The target is the N-terminal domain-containing protein of the co-chaperone DjlA type from Synechococcus, possibly just one domain of it, and the binder is a nanobody of 112 residues.

Target: METGTAFAAIALAAVASDGVCTREEARALRRELEFRYPYTHMDESAMGTLFDQLLRRIREDGHGDLLTEAAGALDHQQQLTAFAVACNLVRSDYRTTPEEEAFLEDLARAMDLDAADRKTIPHVLTILYRDALQPHPASTGTAG

Starting design: EVQLVESGGGLVQAGGSLRLSCVASGITIDKKFMAWYRQPPGNERDWVATINDDSGYYADSVKGRFTVSRDNAKNTLYLQMNSLEPEDTATYYCWDFSNDIWGQGTLVTVSS

In silico complex, binder last:
Amino acid sequence: METGTAFAAIALAAVASDGVCTREEARALRRELEFRYPYTHMDESAMGTLFDQLLRRIREDGHGDLLTEAAGALDHQQQLTAFAVACNLVRSDYRTTPEEEAFLEDLARAMDLDAADRKTIPHVLTILYRDALQPHPASTGTAG
Amino acid sequence: EVQLVESGGGLVQAGGSLRLSCVASGITIDKKFMAWYRQPPGNERDWVATINDDSGYYADSVKGRFTVSRDNAKNTLYLQMNSLEPEDTATYYCWDFSNDIWGQGTLVTVSS
Repeated sequence: METGTAFAAIALAAVASDGVCTREEARALRRELEFRYPYTHMDESAMGTLFDQLLRRIREDGHGDLLTEAAGALDHQQQLTAFAVACNLVRSDYRTTPEEEAFLEDLARAMDLDAADRKTIPHVLTILYRDALQPHPASTGTAG
Repeated sequence: EVQLVESGGGLVQAGGSLRLSCVASGITIDKKFMAWYRQPPGNERDWVATINDDSGYYADSVKGRFTVSRDNAKNTLYLQMNSLEPEDTATYYCWDFSNDIWGQGTLVTVSS
């Protein structure tokens, strides 16, 4: 598997592991890839073909074997970047569902990430994307 | 030149039905990940329904009333809308995930 295909497979699986994603998730995926080599050298038709192929593979075979193969195609630094991108893509409001946590655990295991990276990378992303100031009290409550 | 063209919109009374069509050219829609969105007047586009291969997925507000489907021979995506409510009034767009292409939209107006 080519490294560009491997990186994209991990990012796509983070938003569409069950074969469904929202328009916002699709846009977030494209933002994570569009300014990274090699995707800066791919036109929209090539990106579309890549995504169609990867979605078909997830649908037919599930994401597990795809993630294992993709992780094996990346070096350690590329794995760290892919893990950070996957962490960022599964976030919606600074929270992660149990299914998304299980996905990230499976990915970290496939990459054999150490405990420090597994903890530090999600933590830094939490810090990066919280509000700059506390919201108004009416907007911070879970009032019905 | 990938192009999506929506049609089938119009004025309908509450409780009525419409079927929207989205004809694709420049791509084959078979098994593709595609969706319907709508933009109510003065609001942002909201997700309505997704089709992935043969499986349809729906927003809670339309679940049980709307059905997404495709006809590969006509290269056309459909949205069957039943039990229409005034809140369904919007311009409806089809979307192709892999190429990130929208149609021009078709207006649906539901009168009370």

Numbering runs sequentially along each chain, not by an antibody scheme. Every structure here, like every gain, loss or tie, is a computational estimate rather than a measurement.

The starting nanobody sits on a mostly helical surface. In CDR3, Phe97 lies among the target's Leu12, Cys21, Ala26, Phe51 and Leu55, while Ser98 hydrogen-bonds to the target's Asp52. Trp95 and the framework residues Tyr37 and Trp102 gather around the target's Arg23. In CDR1, Phe33 touches the target's Leu55 and Lys32 forms a salt bridge with its Asp52. In CDR2, Asp53 pairs with the target's Arg59.

Q: What do S98A and N99E do in the first step?

A: Predicted binding is reduced, and the variant has no reliable placement. Alanine lacks the hydroxyl that Ser98 offers the target's Asp52. Asn99 only grazes the target's Arg30, Glu44 and Ser45, and glutamate brings negative charge to an already acidic area. Either mutation could be responsible.

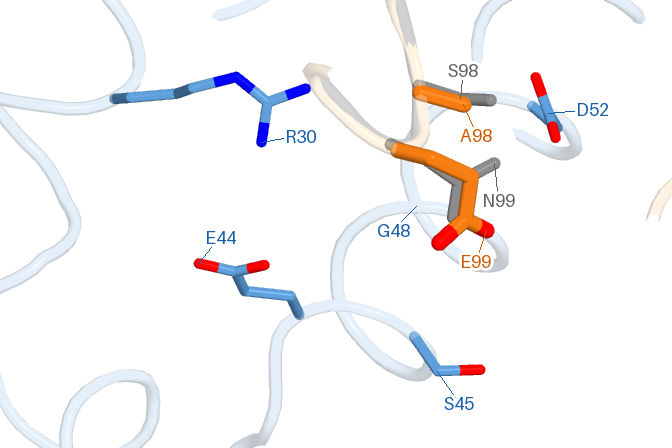
S98A and N99E, overlaid on the earlier pose near the target's Arg30, Glu44 and Asp52, with old side chains gray, new ones orange and target residues blue. These views use one predicted model apiece and draw its polar contacts as dashes; the text follows the consensus of the predictions, so the two can differ.

Q: What about N99R?

A: It is computed to be strongly favorable and becomes the running best. Where asparagine hardly reaches the target, Arg99 lies against Gly48 and forms a salt bridge with Asp52. A long, positive side chain seems well matched to this acidic patch.

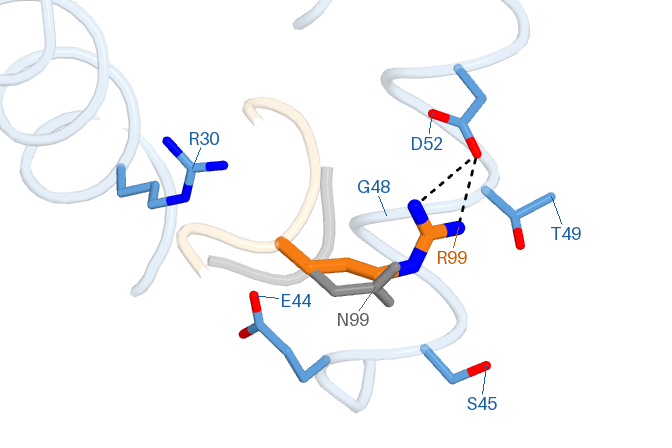
N99R beside the target's Glu44, Gly48 and Asp52.

Q: How does the running best respond to N52D with S98D?

A: It is predicted to bind far worse, with no dependable pose. Asp98 would put a carboxylate where serine hydrogen-bonds to the target's Asp52, so repulsion is plausible. The binder's Asn52, in CDR2, only brushes the target's Arg59, and its share in the loss is unknown.

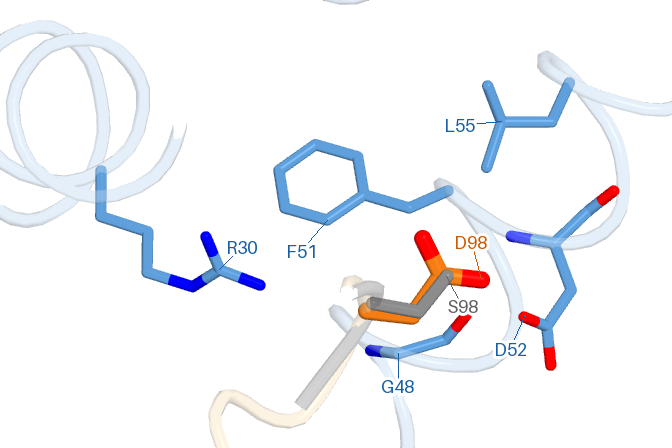
S98D on the earlier pose, with the target's Arg30, Phe51 and Asp52.

Q: And to F33N with W95Y?

A: This variant is expected to be a much weaker binder, and its position is uncertain. Phe33 covers the target's Cys21 and Leu55, and Trp95 rests on Arg23 and Ala26. Both replacements are smaller and more polar, which may leave these surfaces poorly covered.

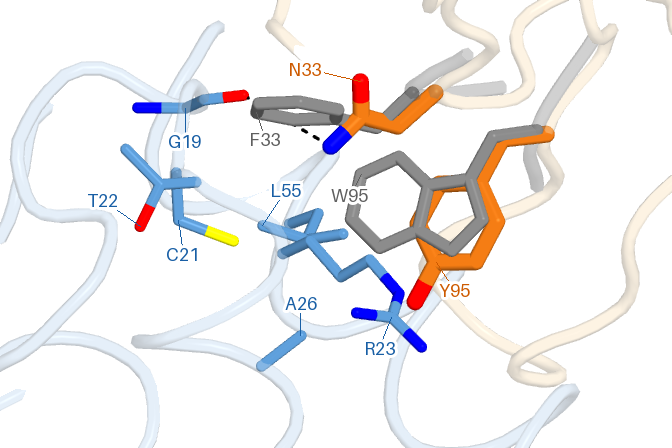
F33N and W95Y near the target's Cys21, Arg23, Ala26 and Leu55.

Q: What happens with F97L?

A: Predicted binding is sharply reduced. Leu97 keeps the contact with the target's Cys21 and a main-chain hydrogen bond to Arg30, but loses Leu12, Ala26 and Leu55. The nanobody shifts, and Lys32, Phe33 and framework Trp47 lose packing against the target's Asp52, Leu55 and Val20, respectively. In this design, the smaller side chain apparently cannot preserve the fit.

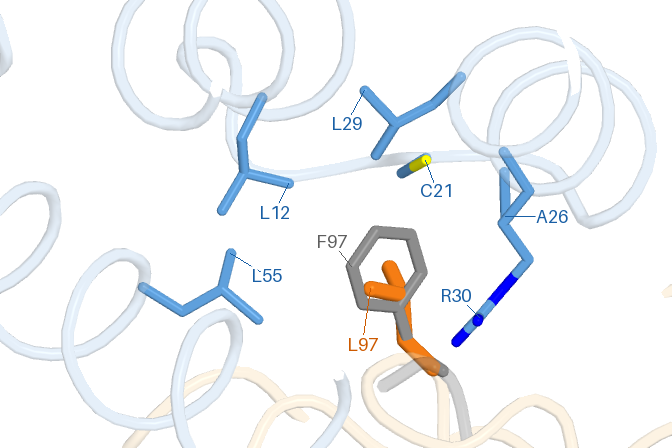
F97L among the target's Leu12, Cys21, Ala26 and Leu55.

Q: How do D30N and S98M fare?

A: The pair is computed to be highly unfavorable, and no convincing pose emerges. The binder's Asp30, in CDR1, has no lasting target contact. Methionine at 98 adds bulk and removes the hydroxyl next to the target's Asp52, making it the likelier cause, though neither mutation is tested alone.

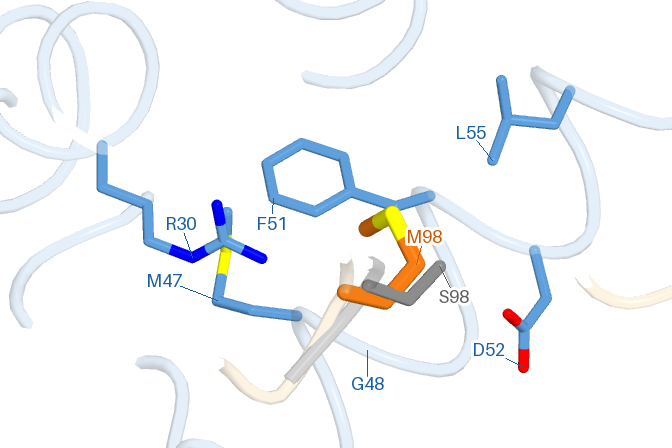
S98M superimposed on the earlier pose, near the target's Gly48, Phe51 and Asp52.

Q: What comes of F33W with S98W?

A: The design is predicted to bind much worse and cannot be placed reliably. Tryptophan may crowd the target's Cys21 and Leu55 at position 33, or be too large for the spot serine occupies against the target's Gly48.

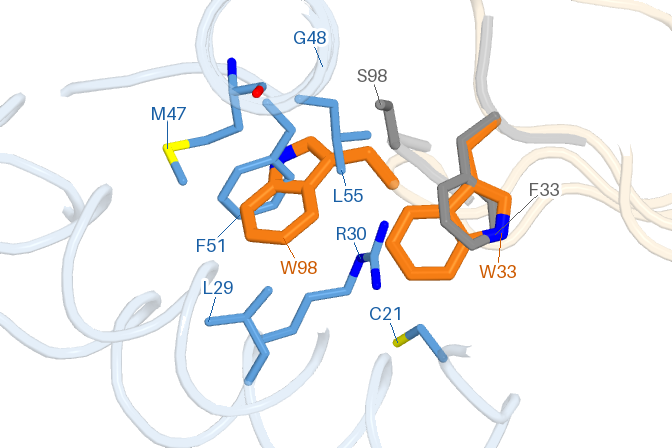
F33W and S98W on the earlier pose, with the target's Cys21, Gly48, Phe51 and Leu55.

Q: What is the effect of S55D?

A: Predicted binding is essentially unchanged, and the mutation is not kept. Neither serine nor aspartate at this CDR2 position makes a persistent contact with the target.

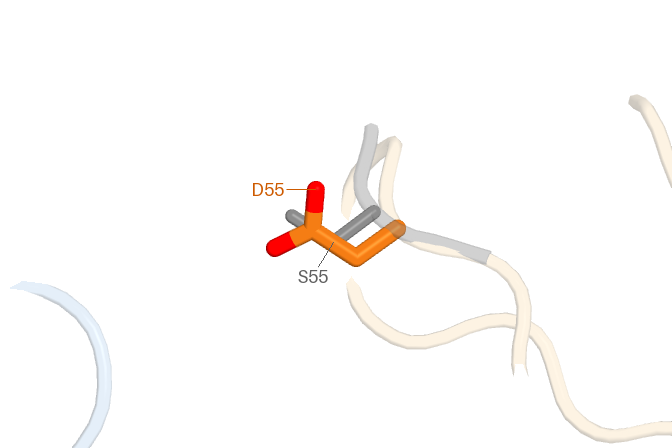
S55D, with no target residue near enough to draw.

Q: What does F97E do?

A: It is expected to give a far weaker binder, without a settled pose. Glutamate replaces a ring that nestles among the target's Leu12, Cys21, Ala26 and Leu55. Burying a charge in that nonpolar setting is probably costly.

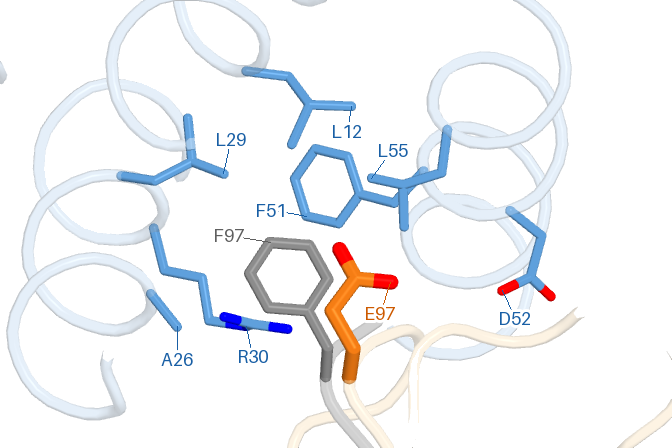
F97E overlaid on the earlier pose, among the target's Leu12, Ala26, Phe51 and Leu55.

Q: What follows from N52V with F97W?

A: Together they are computed to be unfavorable. Val52 leans on the target's Arg59. Trp97 retains Leu12, Cys21 and Leu55, adds Phe51 and hydrogen-bonds to Asp52, but gives up Ala26 and the main-chain bond to Arg30.

Elsewhere, Arg99 gains a hydrogen bond to the backbone of the target's Ser45. However, Tyr37 loses its hydrogen bond to the target's Arg23, and Trp47 and Asp53 lose packing against Val20 and Arg59. These losses seem to outweigh the gains.

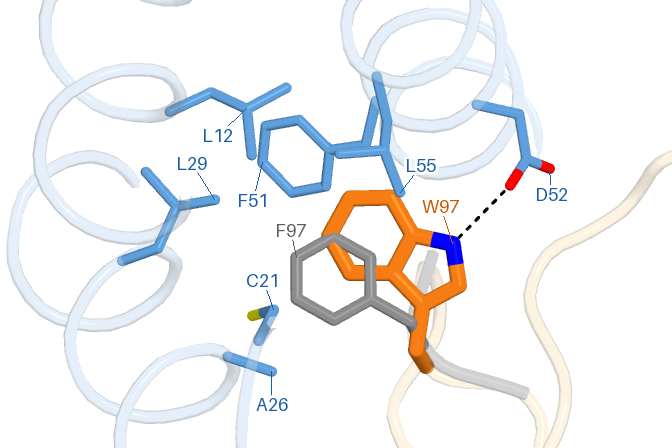
F97W with the target's Leu12, Cys21, Phe51, Asp52 and Leu55.

Q: How does R99S compare with the running best?

A: Predicted binding is greatly reduced, and the pose becomes uncertain. Serine is too short to match arginine's reach along the target's Gly48, and has no charge to pair with Asp52. This single mutation supports the idea that Arg99 anchors the interface.

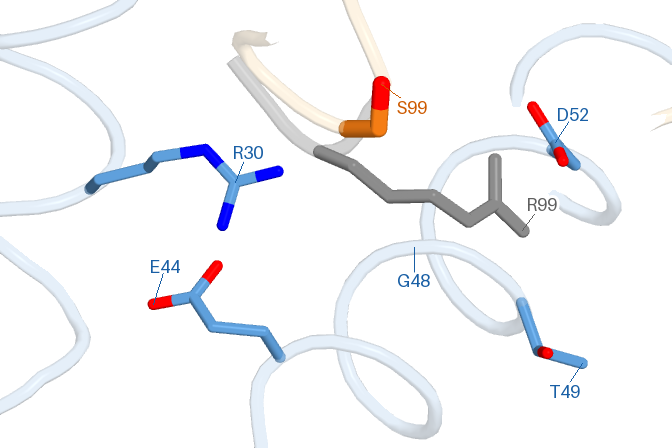
R99S near the target's Glu44, Gly48 and Asp52.

Q: What about F33Y with D53G?

A: This design is predicted to bind better and takes over as the running best. Tyr33 loses the target's Leu55 but stays against Cys21 and hydrogen-bonds to its backbone. Gly53 gives up the salt bridge to the target's Arg59, which now hydrogen-bonds to the binder's Asn52. Ser98 also gains a bond to the backbone of the target's Asp52. The new hydrogen bonds may more than repay the lost bridge, but the credit belongs to the pair.

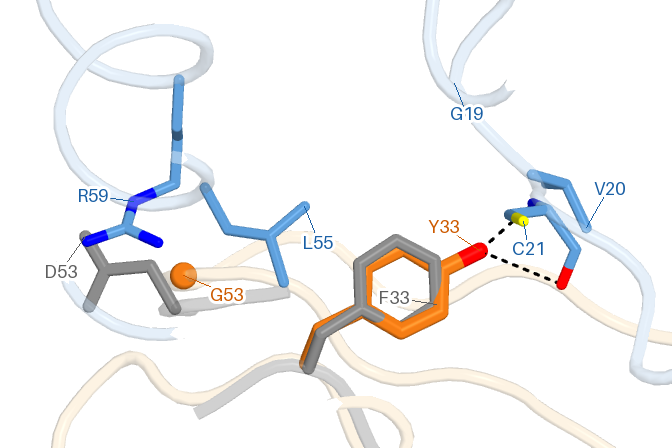
F33Y and D53G by the target's Gly19, Cys21, Leu55 and Arg59.

Q: What do W95E and R99W do to that design?

A: They are computed to be very unfavorable, leaving no trustworthy pose. Glu95 might seem a partner for the target's Arg23, but it removes the broad ring lying on Arg23 and Ala26. Trp99 meanwhile forfeits the salt bridge to the target's Asp52.

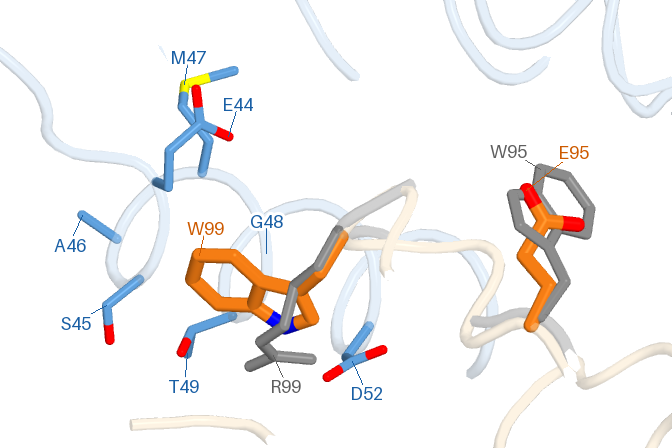
W95E and R99W laid over the earlier pose, with the target's Glu44, Gly48 and Asp52.

Q: And Y57F with S98N?

A: Predicted binding falls steeply, and the nanobody's placement is unclear. Tyr57 in CDR2 touches the target's Val20, which phenylalanine could in principle do too. Ser98 bonds to both the side chain and backbone of the target's Asp52, an arrangement that the larger asparagine may not fit. The two effects cannot be separated.

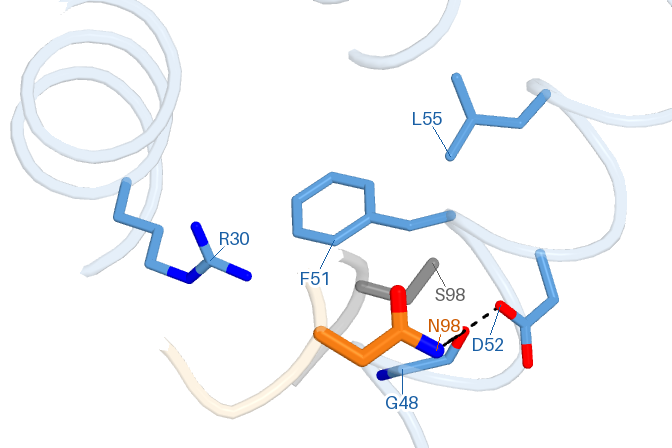
S98N near the target's Arg30, Gly48 and Asp52.

Q: What is the result of S55D with F97L?

A: The variant is expected to be a stronger binder, and both mutations are kept. The binder's Asp55 still has no stable target contact. Leu97 keeps the target's Cys21 and gains a main-chain bond to Arg30, while losing Leu12, Ala26 and Leu55. Tyr33 adds a hydrogen bond to the backbone of the target's Gly19.

Earlier, S55D alone was neutral and F97L alone was strongly unfavorable in the predictions. Tyr33 and Gly53 may now support a fit that accommodates leucine, although the contacts do not fully explain the reversal.

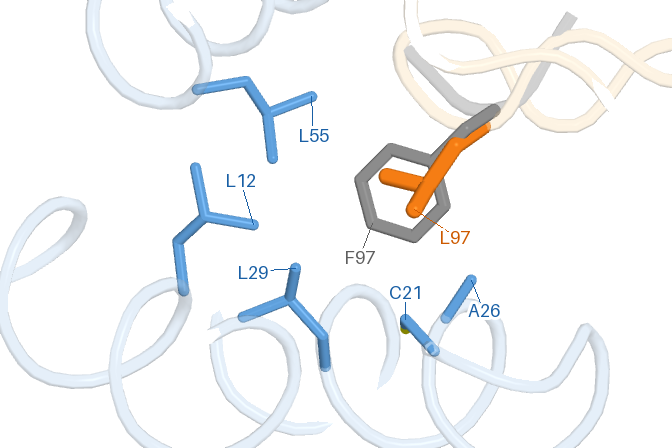
F97L with the target's Leu12, Cys21, Ala26 and Leu55.

The best design overall carries F33Y, D53G, S55D, F97L and N99R. It is predicted to bind far better than the starting design, and its interface is modelled with confidence.

Final design: EVQLVESGGGLVQAGGSLRLSCVASGITIDKKYMAWYRQPPGNERDWVATINGDDGYYADSVKGRFTVSRDNAKNTLYLQMNSLEPEDTATYYCWDLSRDIWGQGTLVTVSS

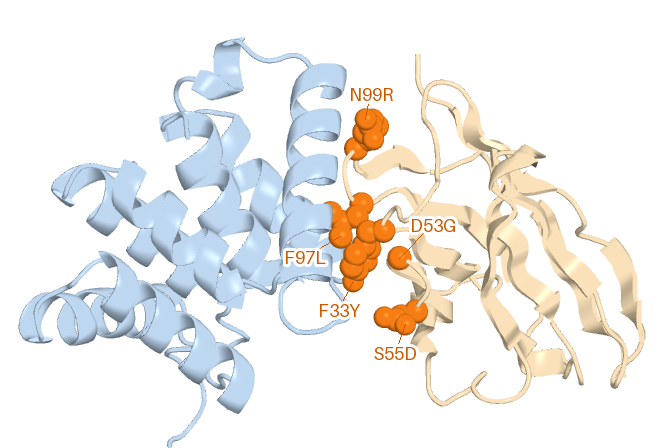
The final complex, with the target pale blue, the binder pale orange and side chains that differ from the start as orange spheres.

For this target, the predictions favor a long, positive side chain at binder position 99, joining Lys32 in pairing with the target's Asp52. They favor keeping the small, hydroxyl-bearing Ser98: every variant replacing it does worse, though each also carries a second mutation. Position 97 appears to need a hydrophobic residue, with the preferred size depending on the rest of the binder.

The favored design also places Tyr33 against the target's Gly19 to Cys21 loop, and combines Gly53 with an Asn52 that hydrogen-bonds to the target's Arg59. It retains Trp47 and Tyr57 on the target's Val20, and Tyr37, Trp95, Trp102 and Asp100 around its Arg23. The predictions argue against burying a charge at 97, adding acidic residues near the target's Asp52, enlarging position 98, or stripping away the large aromatic side chains at 33 and 95.